# Side-chain swaps in an antibody Fv against a Yersinia intermedia DUF2787 family protein

The target, a DUF2787 family protein from Yersinia intermedia: MKSKLLAVSFVFRDIHYSPDNGGYHPVEIRLTHDNDQFYFDYITDLAYMGHVYPELEKEIDFSWSQHYAFYAGVGDLTHRDGCELFTLWQSNFINYWLMGVYTPQILWES

The starting Fv, numbered sequentially along each chain: VH: QVQLLQSGAELVRPGASVTLSCKASGYTSSSSSNHWVKQTPVRGLDWIGAFFPKFGMIASNQKVKGRAILTADKSSSTAYMELRSLTSEDSAVYYCTRTDDEDYSTVWGTGTTVTVSS VL: DVLMTQTPLSLPVSLGGQASISCRSSQSLLDRDGNTYLEWYLQKPGQSPKLLIYKASNRQSGVPDRFSGSGSGTDFTLKISRVETEDLGVYYCFQGKKIPHTFGGGTKLEIK

Computed backbone of the complex, before any changes:
């Protein structure tokens, strides 16, 4: 008898990304599971931020569960601008995935 | 340090267009965004919009939507704003700014005075 | 739009004294990430505005520690201890949480 799956998260990391060297920004995608279907919860793109103690913070955040799009430096976007940003972001992400720049990790919740 | 040098003062007629430029010198990151801000004595500071070079995308204040065209040229590190269909209410000082999320920095340009005379 | 209300409009102080400027937003500036997207700027006479405080309480590089920002949600305060002549000008609060970004009406700091 299998455990009921509640959610799954995918973490995409460029292992060479650092404040000093740059690189491809990490991406976290969380899907929720209900009635044998998966739904987007959020997609978050992170970047190192800060001069003295750089830490990974959200740069771009798309939330289906909370109905917002966020871009650092600008804040929350309108729905139309958020949709446009997602289309452009998604095209870049797919290209980077196809280029093999990420080391993926899968995390599940039950 | 980053400096933003803006184009010189403009005297234009109602109904015309003006293009303002903003050249960055010094280091800039790919995560930066370019913003434009209007200043008048009566209304103070008004945000016009932002251009995101990484995606070639614009977000703008609905008050100027369709009249303000924001672009940038990476090779010259220069941001541009074209403001169309000018009226006397567009007379103001226009600032460019650059916000860099990775450094928590916002730098302001020197400002460009636009005078729209009837 | 998020309305930003600053008080007072004019603030006379003695050199070496303390100043306190209030800013109220019509909506919370606290984001889901725990950051508060409130900034403070100083515009000295004849100059463009200059960032002092970001994310409500963080001093920008090169800003003296006599400047401090505080507050959360909708109520924010900029405090300036030991006021110097270089501090004179107009102070603006600013929200970067939602577009269009909006500024307060300004507070002119001047010597008594």
């Amino acid at each position: 008898m299998k455990s009921k799956l509640l959610a799954v998260s995918f973490v995409f990391r460029d292992i060479h990304y650092s404040p000093d060297n740059g690189g491809y920004h990490p991406v976290e995608i969380r899907l929720t599971h209900d009635n044998d279907q998966f739904y987007f919860d959020y997609i978050t793109d992170l970047a190192y931020m800060g001069h003295v103690y750089p830490e990974l913070e959200k740069e771009i955040d798309f939330s289906w569960s909370q109905h917002y799009a966020f871009y650092a430096g600008v804040g929350d976007l309108t729905h139309r601008d958020g949709c446009e940003l997602f289309t452009l972001w998604q095209s870049n992400f797919i290209n980077y995935w196809l280029m093999g720049v990420y080391t993926p990790q899968i995390l599940w919740e039950s | 340090q980053v400096q933003l040098l803006q184009s010189g003062a403009e005297l234009v007629r109602p109904g015309a267009s003006v293009t303002l430029s903003c050249k960055a010198s010094g280091y800039t990151s790919s995560s930066s965004s370019n913003h434009w801000v209007k200043q008048t004595p009566v209304r103070g500071l008004d945000w016009i919009g932002a251009f995101f070079p990484k995606f070639g995308m614009i977000a703008s204040n609905q008050k100027v939507k369709g009249r303000a065209i924001l672009t940038a040229d990476k090779s010259s590190s220069t941001a541009y704003m074209e403001l169309r269909s000018l009226t006397s209410e567009d007379s103001a000082v226009y600032y460019c700014t650059r916000t860099d999320d990775e450094d928590y920095s916002t730098v302001w340009g020197t400002g460009t005075t636009v005078t729209v005379s009837s | 739009d998020v309305l930003m209300t600053q008080t007072p409009l004019s603030l006379p102080v003695s050199l070496g004294g303390q100043a306190s400027i209030s800013c109220r937003s019509s909506q919370s500036l606290l984001d889901r990430d725990g950051n508060t997207y409130l900034e403070w700027y100083l515009q000295k006479p004849g100059q463009s505005p200059k960032l002092l405080i970001y994310k409500a309480s963080n001093r920008q590089s090169g800003v003296p520690d006599r400047f401090s920002g505080s507050g959360s949600g909708t109520d924010f305060t900029l405090k300036i201890s030991r006021v110097e002549t270089e501090d004179l000008g107009v102070y603006y609060c600013f929200q970067g949480k939602k577009i269009p970004h909006t500024f307060g009406g300004g507070t002119k700091l001047e010597i008594k």

Every structure and every effect on binding described here is a computer prediction rather than a measurement.

## VH Met57 to Leu

Swapping VH Met57 to Leu gives a predicted loss against the starting design, our first reference. This CDR-H2 methionine lies along a target helix, touching Asp81, Glu84, Leu85 and Leu88, whereas the mutant cannot be placed reliably on the target. Leucine is also hydrophobic, but its shorter, branched side chain probably follows the helix less well. Met57 stays.

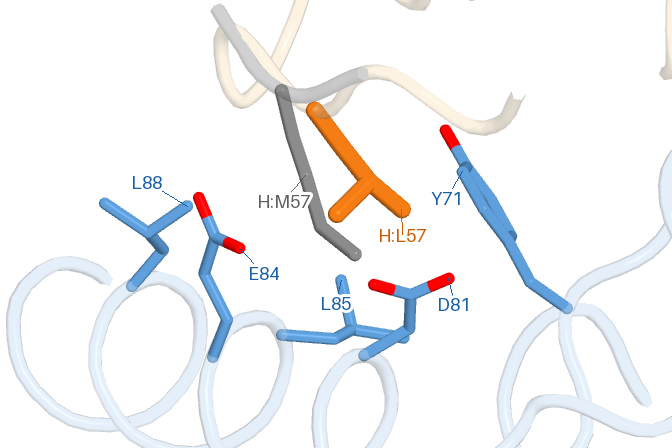
VH Met57 to Leu beside target Asp81, Glu84, Leu85 and Leu88, with the old side chain gray, the new one orange and target residues blue. The close-ups each come from a single predicted structure, whose polar contacts are dashed; the text counts only contacts that most of the models share.

## VH Ile58 to Val and VL Ile99 to Met

Together, VH Ile58 to Val and VL Ile99 to Met produce a large predicted loss. VH Ile58 only grazes target Asp81, while VL Ile99, in CDR-L3, rests against the target loop residues Leu77 and Thr78. The mutant's binding mode is uncertain. Disturbing that loop contact is a plausible cause, but the swaps cannot be judged separately, and both are dropped.

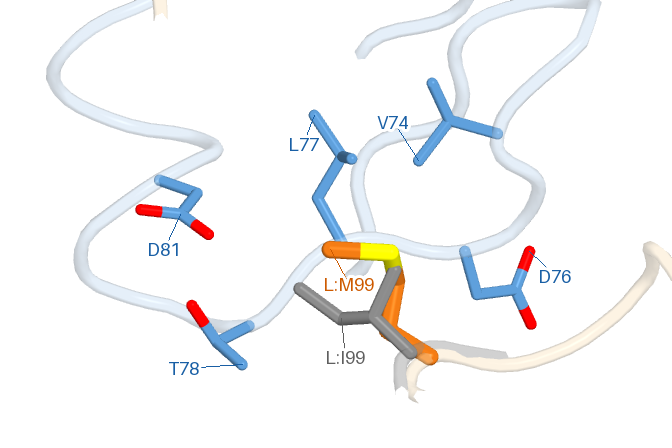
VL Ile99 to Met near target Asp76, Leu77 and Thr78.

## VH Tyr104 to Ala

A predicted gain follows from VH Tyr104 to Ala. The CDR-H3 tyrosine lies against target Met49 and Gly50 and hydrogen-bonds to target Glu57. Alanine makes no lasting contact, but VH His35 now meets target Val74. Removing the bulky ring may let the Fv settle better elsewhere. This mutant becomes the reference.

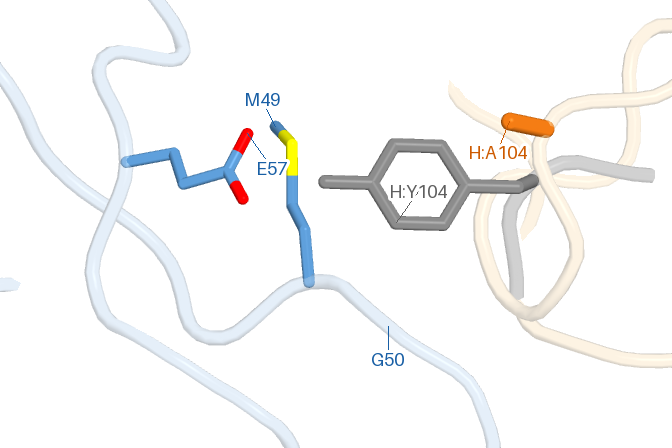
VH Tyr104 to Ala with target Met49, Gly50 and Glu57.

## VH Phe55 to Tyr

Changing VH Phe55 to Tyr brings a large predicted loss. The CDR-H2 phenylalanine sits in a hydrophobic pocket formed by target Ile60, Tyr71, Leu85, Leu88 and Trp89, and with tyrosine no dependable complex emerges. The pocket probably has little tolerance for a polar group, which is costly to bury without a hydrogen-bond partner. Phe55 is retained.

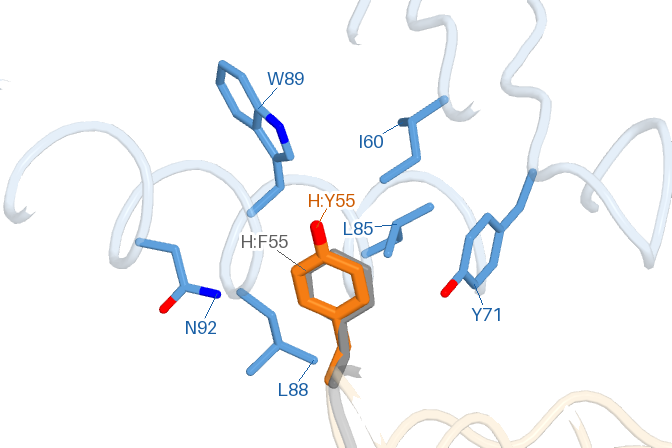
VH Phe55 to Tyr among target Ile60, Tyr71, Leu85, Leu88 and Trp89.

## VL Asp31 to Gln

The mutant carrying VL Asp31 to Gln shows a large predicted loss. The CDR-L1 aspartate forms a salt bridge with target Lys58, though it also lies near the like-charged target Asp76. Glutamine instead leans on target Phe70. VL Arg32 moves away from target Lys58, and VL Lys97 loses its salt bridge to target Asp76. The longer side chain may unsettle this charged cluster, so the loss need not reflect the missing charge alone. The swap is discarded.

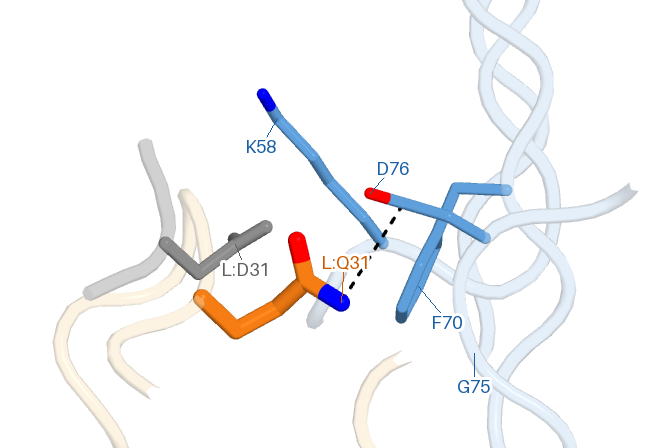
VL Asp31 to Gln near target Lys58, Phe70 and Asp76.

## VH Asp103 to Arg

VH Asp103 to Arg yields a predicted loss. Either residue at this CDR-H3 position just brushes target His51, so the local contact explains little. Elsewhere, VL Tyr37 gains contact with target Phe70, while VH His35 leaves target Val74 and VH Phe52 leaves target Leu77. The long, positive side chain may shift how the Fv sits. The reference is unchanged.

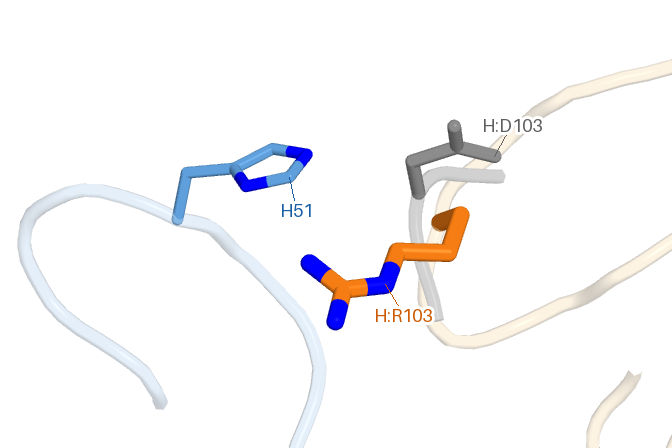
VH Asp103 to Arg by target His51, with the old binder laid onto the new pose.

## VH Asp101 to Gly

With VH Asp101 to Gly, the result is a predicted gain. The aspartate only skims target Met49 and Gly50, and glycine is similarly marginal beside target Met49, Ala72 and Gly73. Neighboring VH Glu102 comes to rest on target Gly50, while VH Phe52 loses target Leu77. Shedding an unpaired charge or adding flexibility to CDR-H3 could account for the benefit. Gly101 joins Ala104 in the new reference.

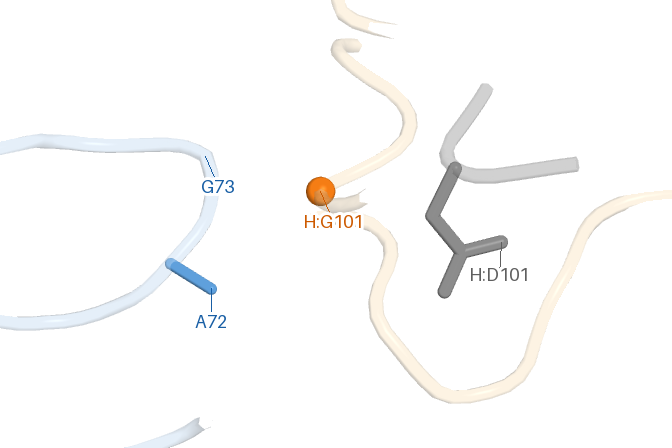
VH Asp101 to Gly near target Ala72 and Gly73, with the old binder laid onto the new pose.

## VH Phe52 to Arg and VH Ala59 to Leu

Pairing VH Phe52 to Arg with VH Ala59 to Leu leaves predicted binding essentially unchanged. Arginine keeps the phenylalanine's contacts with target Tyr71 and Val74 and adds a hydrogen bond to the backbone of target Ala72. Where alanine hardly reaches target Asp81, leucine presses against target Val74, Leu77 and Asp81.

VH Tyr27 and Ser33 also pick up contacts, with target His51 and Gly73 respectively. However, VH Phe55 loses target Ile60 and Tyr71, and VH Met57 loses target Leu88. The additions seem to be offset by a looser hydrophobic fit, and neither swap is kept.

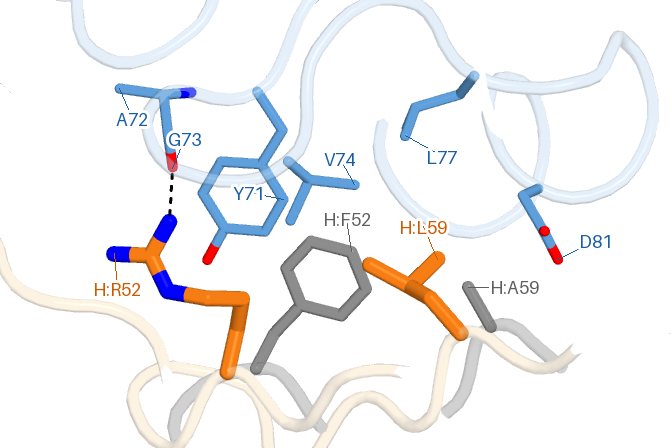
VH Phe52 to Arg and VH Ala59 to Leu with target Tyr71, Ala72, Val74, Leu77 and Asp81.

## VL Arg32 to Ser and VL Lys97 to Arg

A large predicted loss accompanies VL Arg32 to Ser combined with VL Lys97 to Arg. Both original residues form salt bridges with target Asp76. Arg32 also lies against target Tyr68 and hydrogen-bonds to it, while Lys97 pairs its backbone with that of target Asp76. The mutant has no trustworthy docking position. Serine removes a charge that the other swap preserves, but this pair alone cannot assign the cause. Both are set aside.

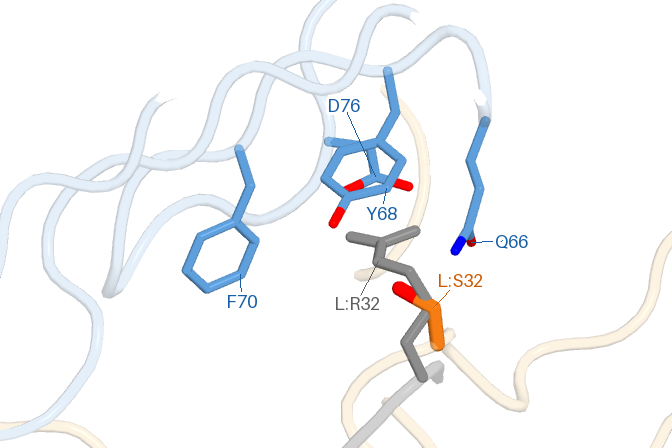
VL Arg32 to Ser near target Tyr68 and Asp76, with the mutant laid onto the earlier design's pose.

## VL Arg32 to Gly

Taking VL Arg32 to Gly causes a large predicted loss. Glycine has no side chain to reach target Tyr68 or Asp76, and the modelled complex becomes unreliable. Arginine probably suits this site because its flat, positive tip can engage an aromatic ring and a carboxylate at once. Arg32 remains.

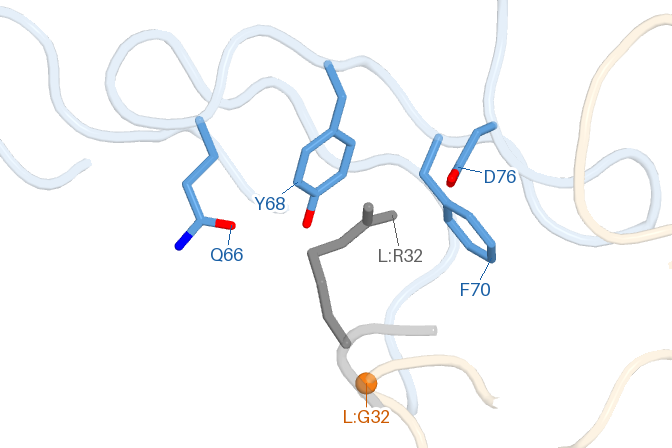
VL Arg32 to Gly with target Gln66, Tyr68, Phe70 and Asp76.

## VH Phe55 to Gln and VH Met57 to Ile

The combination of VH Phe55 to Gln and VH Met57 to Ile registers a large predicted loss. The original residues jointly cover target Leu85 and Leu88, and the mutant finds no convincing placement. A polar amide in the pocket and a branched residue on the helix both echo earlier losses, although their shares here are unknown. Neither is carried forward.

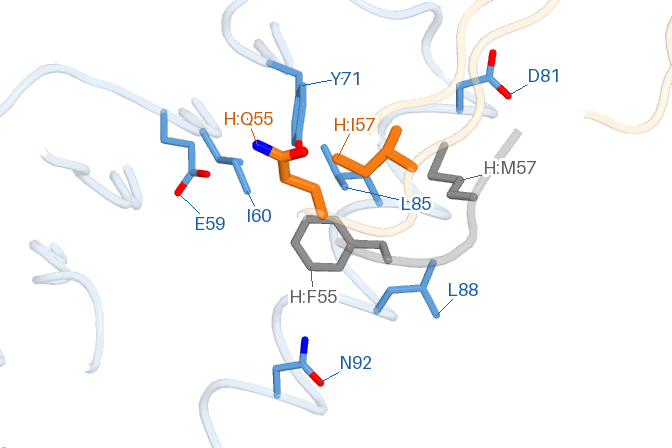
VH Phe55 to Gln and VH Met57 to Ile near target Ile60, Tyr71, Leu85 and Leu88, with the mutant laid onto the earlier design's pose.

## VL Arg32 to Ser

On its own, VL Arg32 to Ser gives a large predicted loss. Serine is uncharged and presumably too short to replace the bonds to target Tyr68 and Asp76, and the Fv's position is again uncertain. This swap is enough to explain the earlier paired loss, leaving the effect of VL Lys97 to Arg unknown. The reference stands.

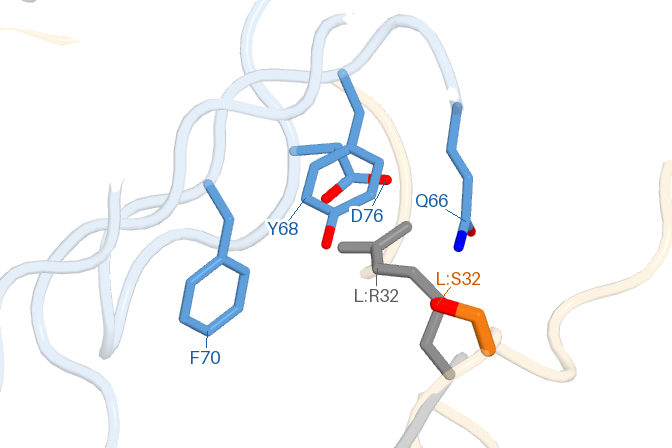
VL Arg32 to Ser beside target Tyr68, Phe70 and Asp76, with the mutant laid onto the earlier design's pose.

## VH Ile58 to Gln

VH Ile58 to Gln earns a predicted gain. Isoleucine lightly touches target Asp81 and Glu84, glutamine just grazes target Asp81, and VH Glu102 loses its contact with target Gly50. These changes do not explain the gain, though a polar residue may suit this acidic edge. The reference now includes Gln58.

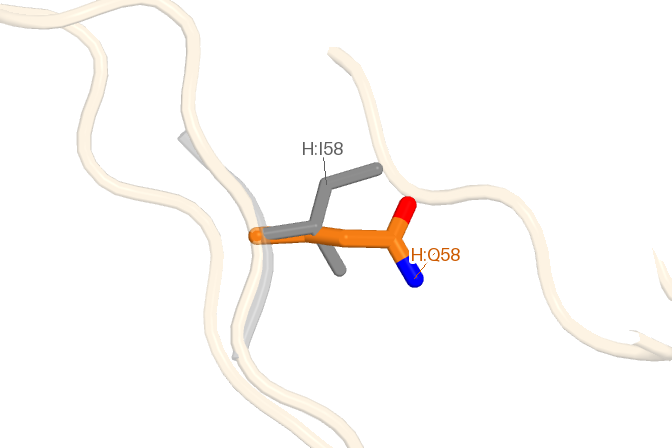
VH Ile58 to Gln, with no target residue close enough to be drawn.

## VL Ile99 to His

For VL Ile99 to His, the outcome is a large predicted loss. Isoleucine nestles against target Leu77 and Thr78, with a backbone hydrogen bond to target Asp76. Histidine keeps none of this and only brushes target Ser91, while VL Lys98 loses contact with target Asp76. CDR-L3 appears displaced, suggesting a need for isoleucine's compact, nonpolar shape, which would also fit the earlier methionine mutant. Ile99 stays.

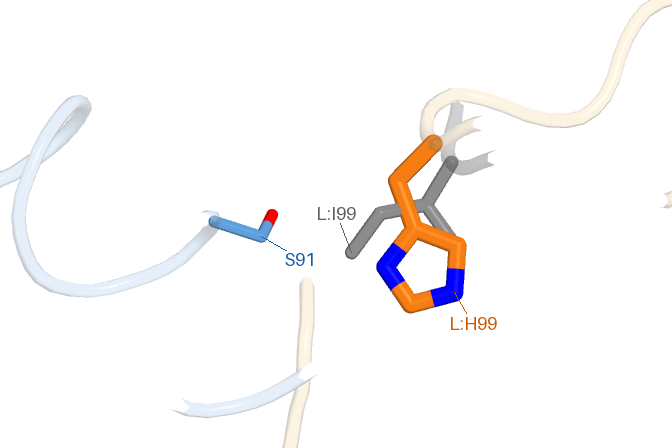
VL Ile99 to His by target Ser91, with the old binder laid onto the new pose.

## VH Ser31 to Pro and VL Gly96 to Asn

Making VH Ser31 to Pro and VL Gly96 to Asn together gives a predicted gain. The CDR-H1 serine skims target Glu59 and Tyr71, whereas proline has no persistent contact. VL position 96, in CDR-L3, stays at the fringe of target Val74 and Gly75, and VH Thr99 loses target Gly73. The contacts offer no clear explanation. Either swap might stiffen its loop, but neither can be credited alone. Both enter the reference.

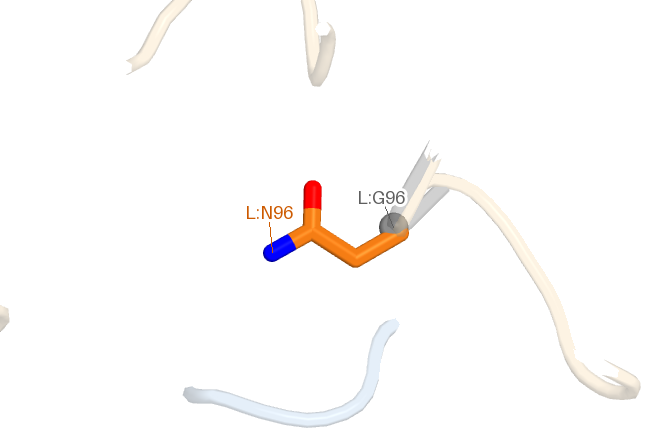
VL Gly96 to Asn, with no target residue near enough to be drawn.

## VH Asp103 to Ser and VL Asp31 to Pro

Predicted binding holds level with VH Asp103 to Ser plus VL Asp31 to Pro. VH position 103 gives up a faint contact with target His51. In this reference, VL Asp31 no longer bridges to target Lys58 but still sits near the like-charged target Asp76, and proline makes no stable contact. Relief of that repulsion may balance the loss of the salt bridge between VL Lys97 and target Asp76. The pair is not adopted.

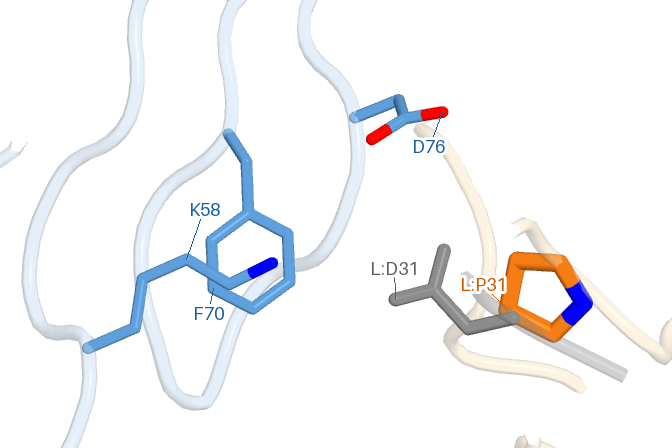
VL Asp31 to Pro with target Lys58, Phe70 and Asp76.

## What this target wants from a binder

The best design carries VH Ser31 to Pro, Ile58 to Gln, Asp101 to Gly and Tyr104 to Ala, plus VL Gly96 to Asn. It shows a large predicted gain over the start, with a confidently modelled interface.

Its sequence is: VH: QVQLLQSGAELVRPGASVTLSCKASGYTSSPSSNHWVKQTPVRGLDWIGAFFPKFGMQASNQKVKGRAILTADKSSSTAYMELRSLTSEDSAVYYCTRTDGEDASTVWGTGTTVTVSS VL: DVLMTQTPLSLPVSLGGQASISCRSSQSLLDRDGNTYLEWYLQKPGQSPKLLIYKASNRQSGVPDRFSGSGSGTDFTLKISRVETEDLGVYYCFQNKKIPHTFGGGTKLEIK

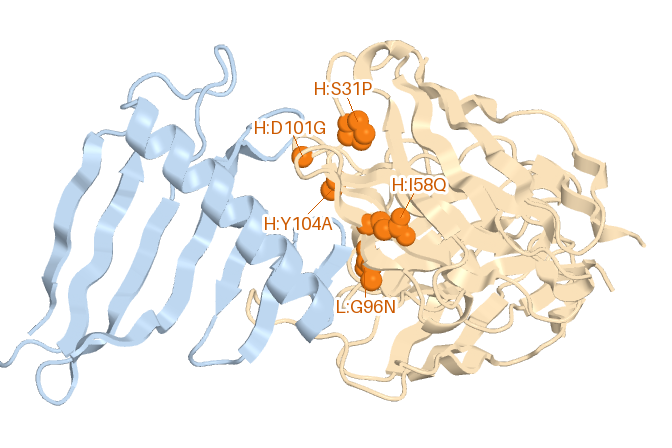
The whole final complex, with the target pale blue, the binder pale orange and side chains that differ from the start as orange spheres.

The predictions favor a hydrophobic CDR-H2, with a nonpolar aromatic ring at VH Phe55 filling the target's pocket and flexible VH Met57 along the adjoining helix. Alongside them, VH Phe52 covers target Tyr71 and Val74, and VH Lys54 pairs with target Glu59.

In VL, they favor long, positive Arg32 against target Tyr68 and Asp76, and branched, nonpolar Ile99 against target Leu77 and Thr78. VL Lys97 and His101 add polar bonds to target Asp76 and Val74, respectively.

The predicted gains come from the margins: small residues at VH 101 and 104, a polar one at VH 58, and the paired loop swaps. The predictions argue against polar groups at VH 55, branching at VH 57, arginine at VH 103, glutamine at VL 31, short residues at VL 32 and histidine at VL 99.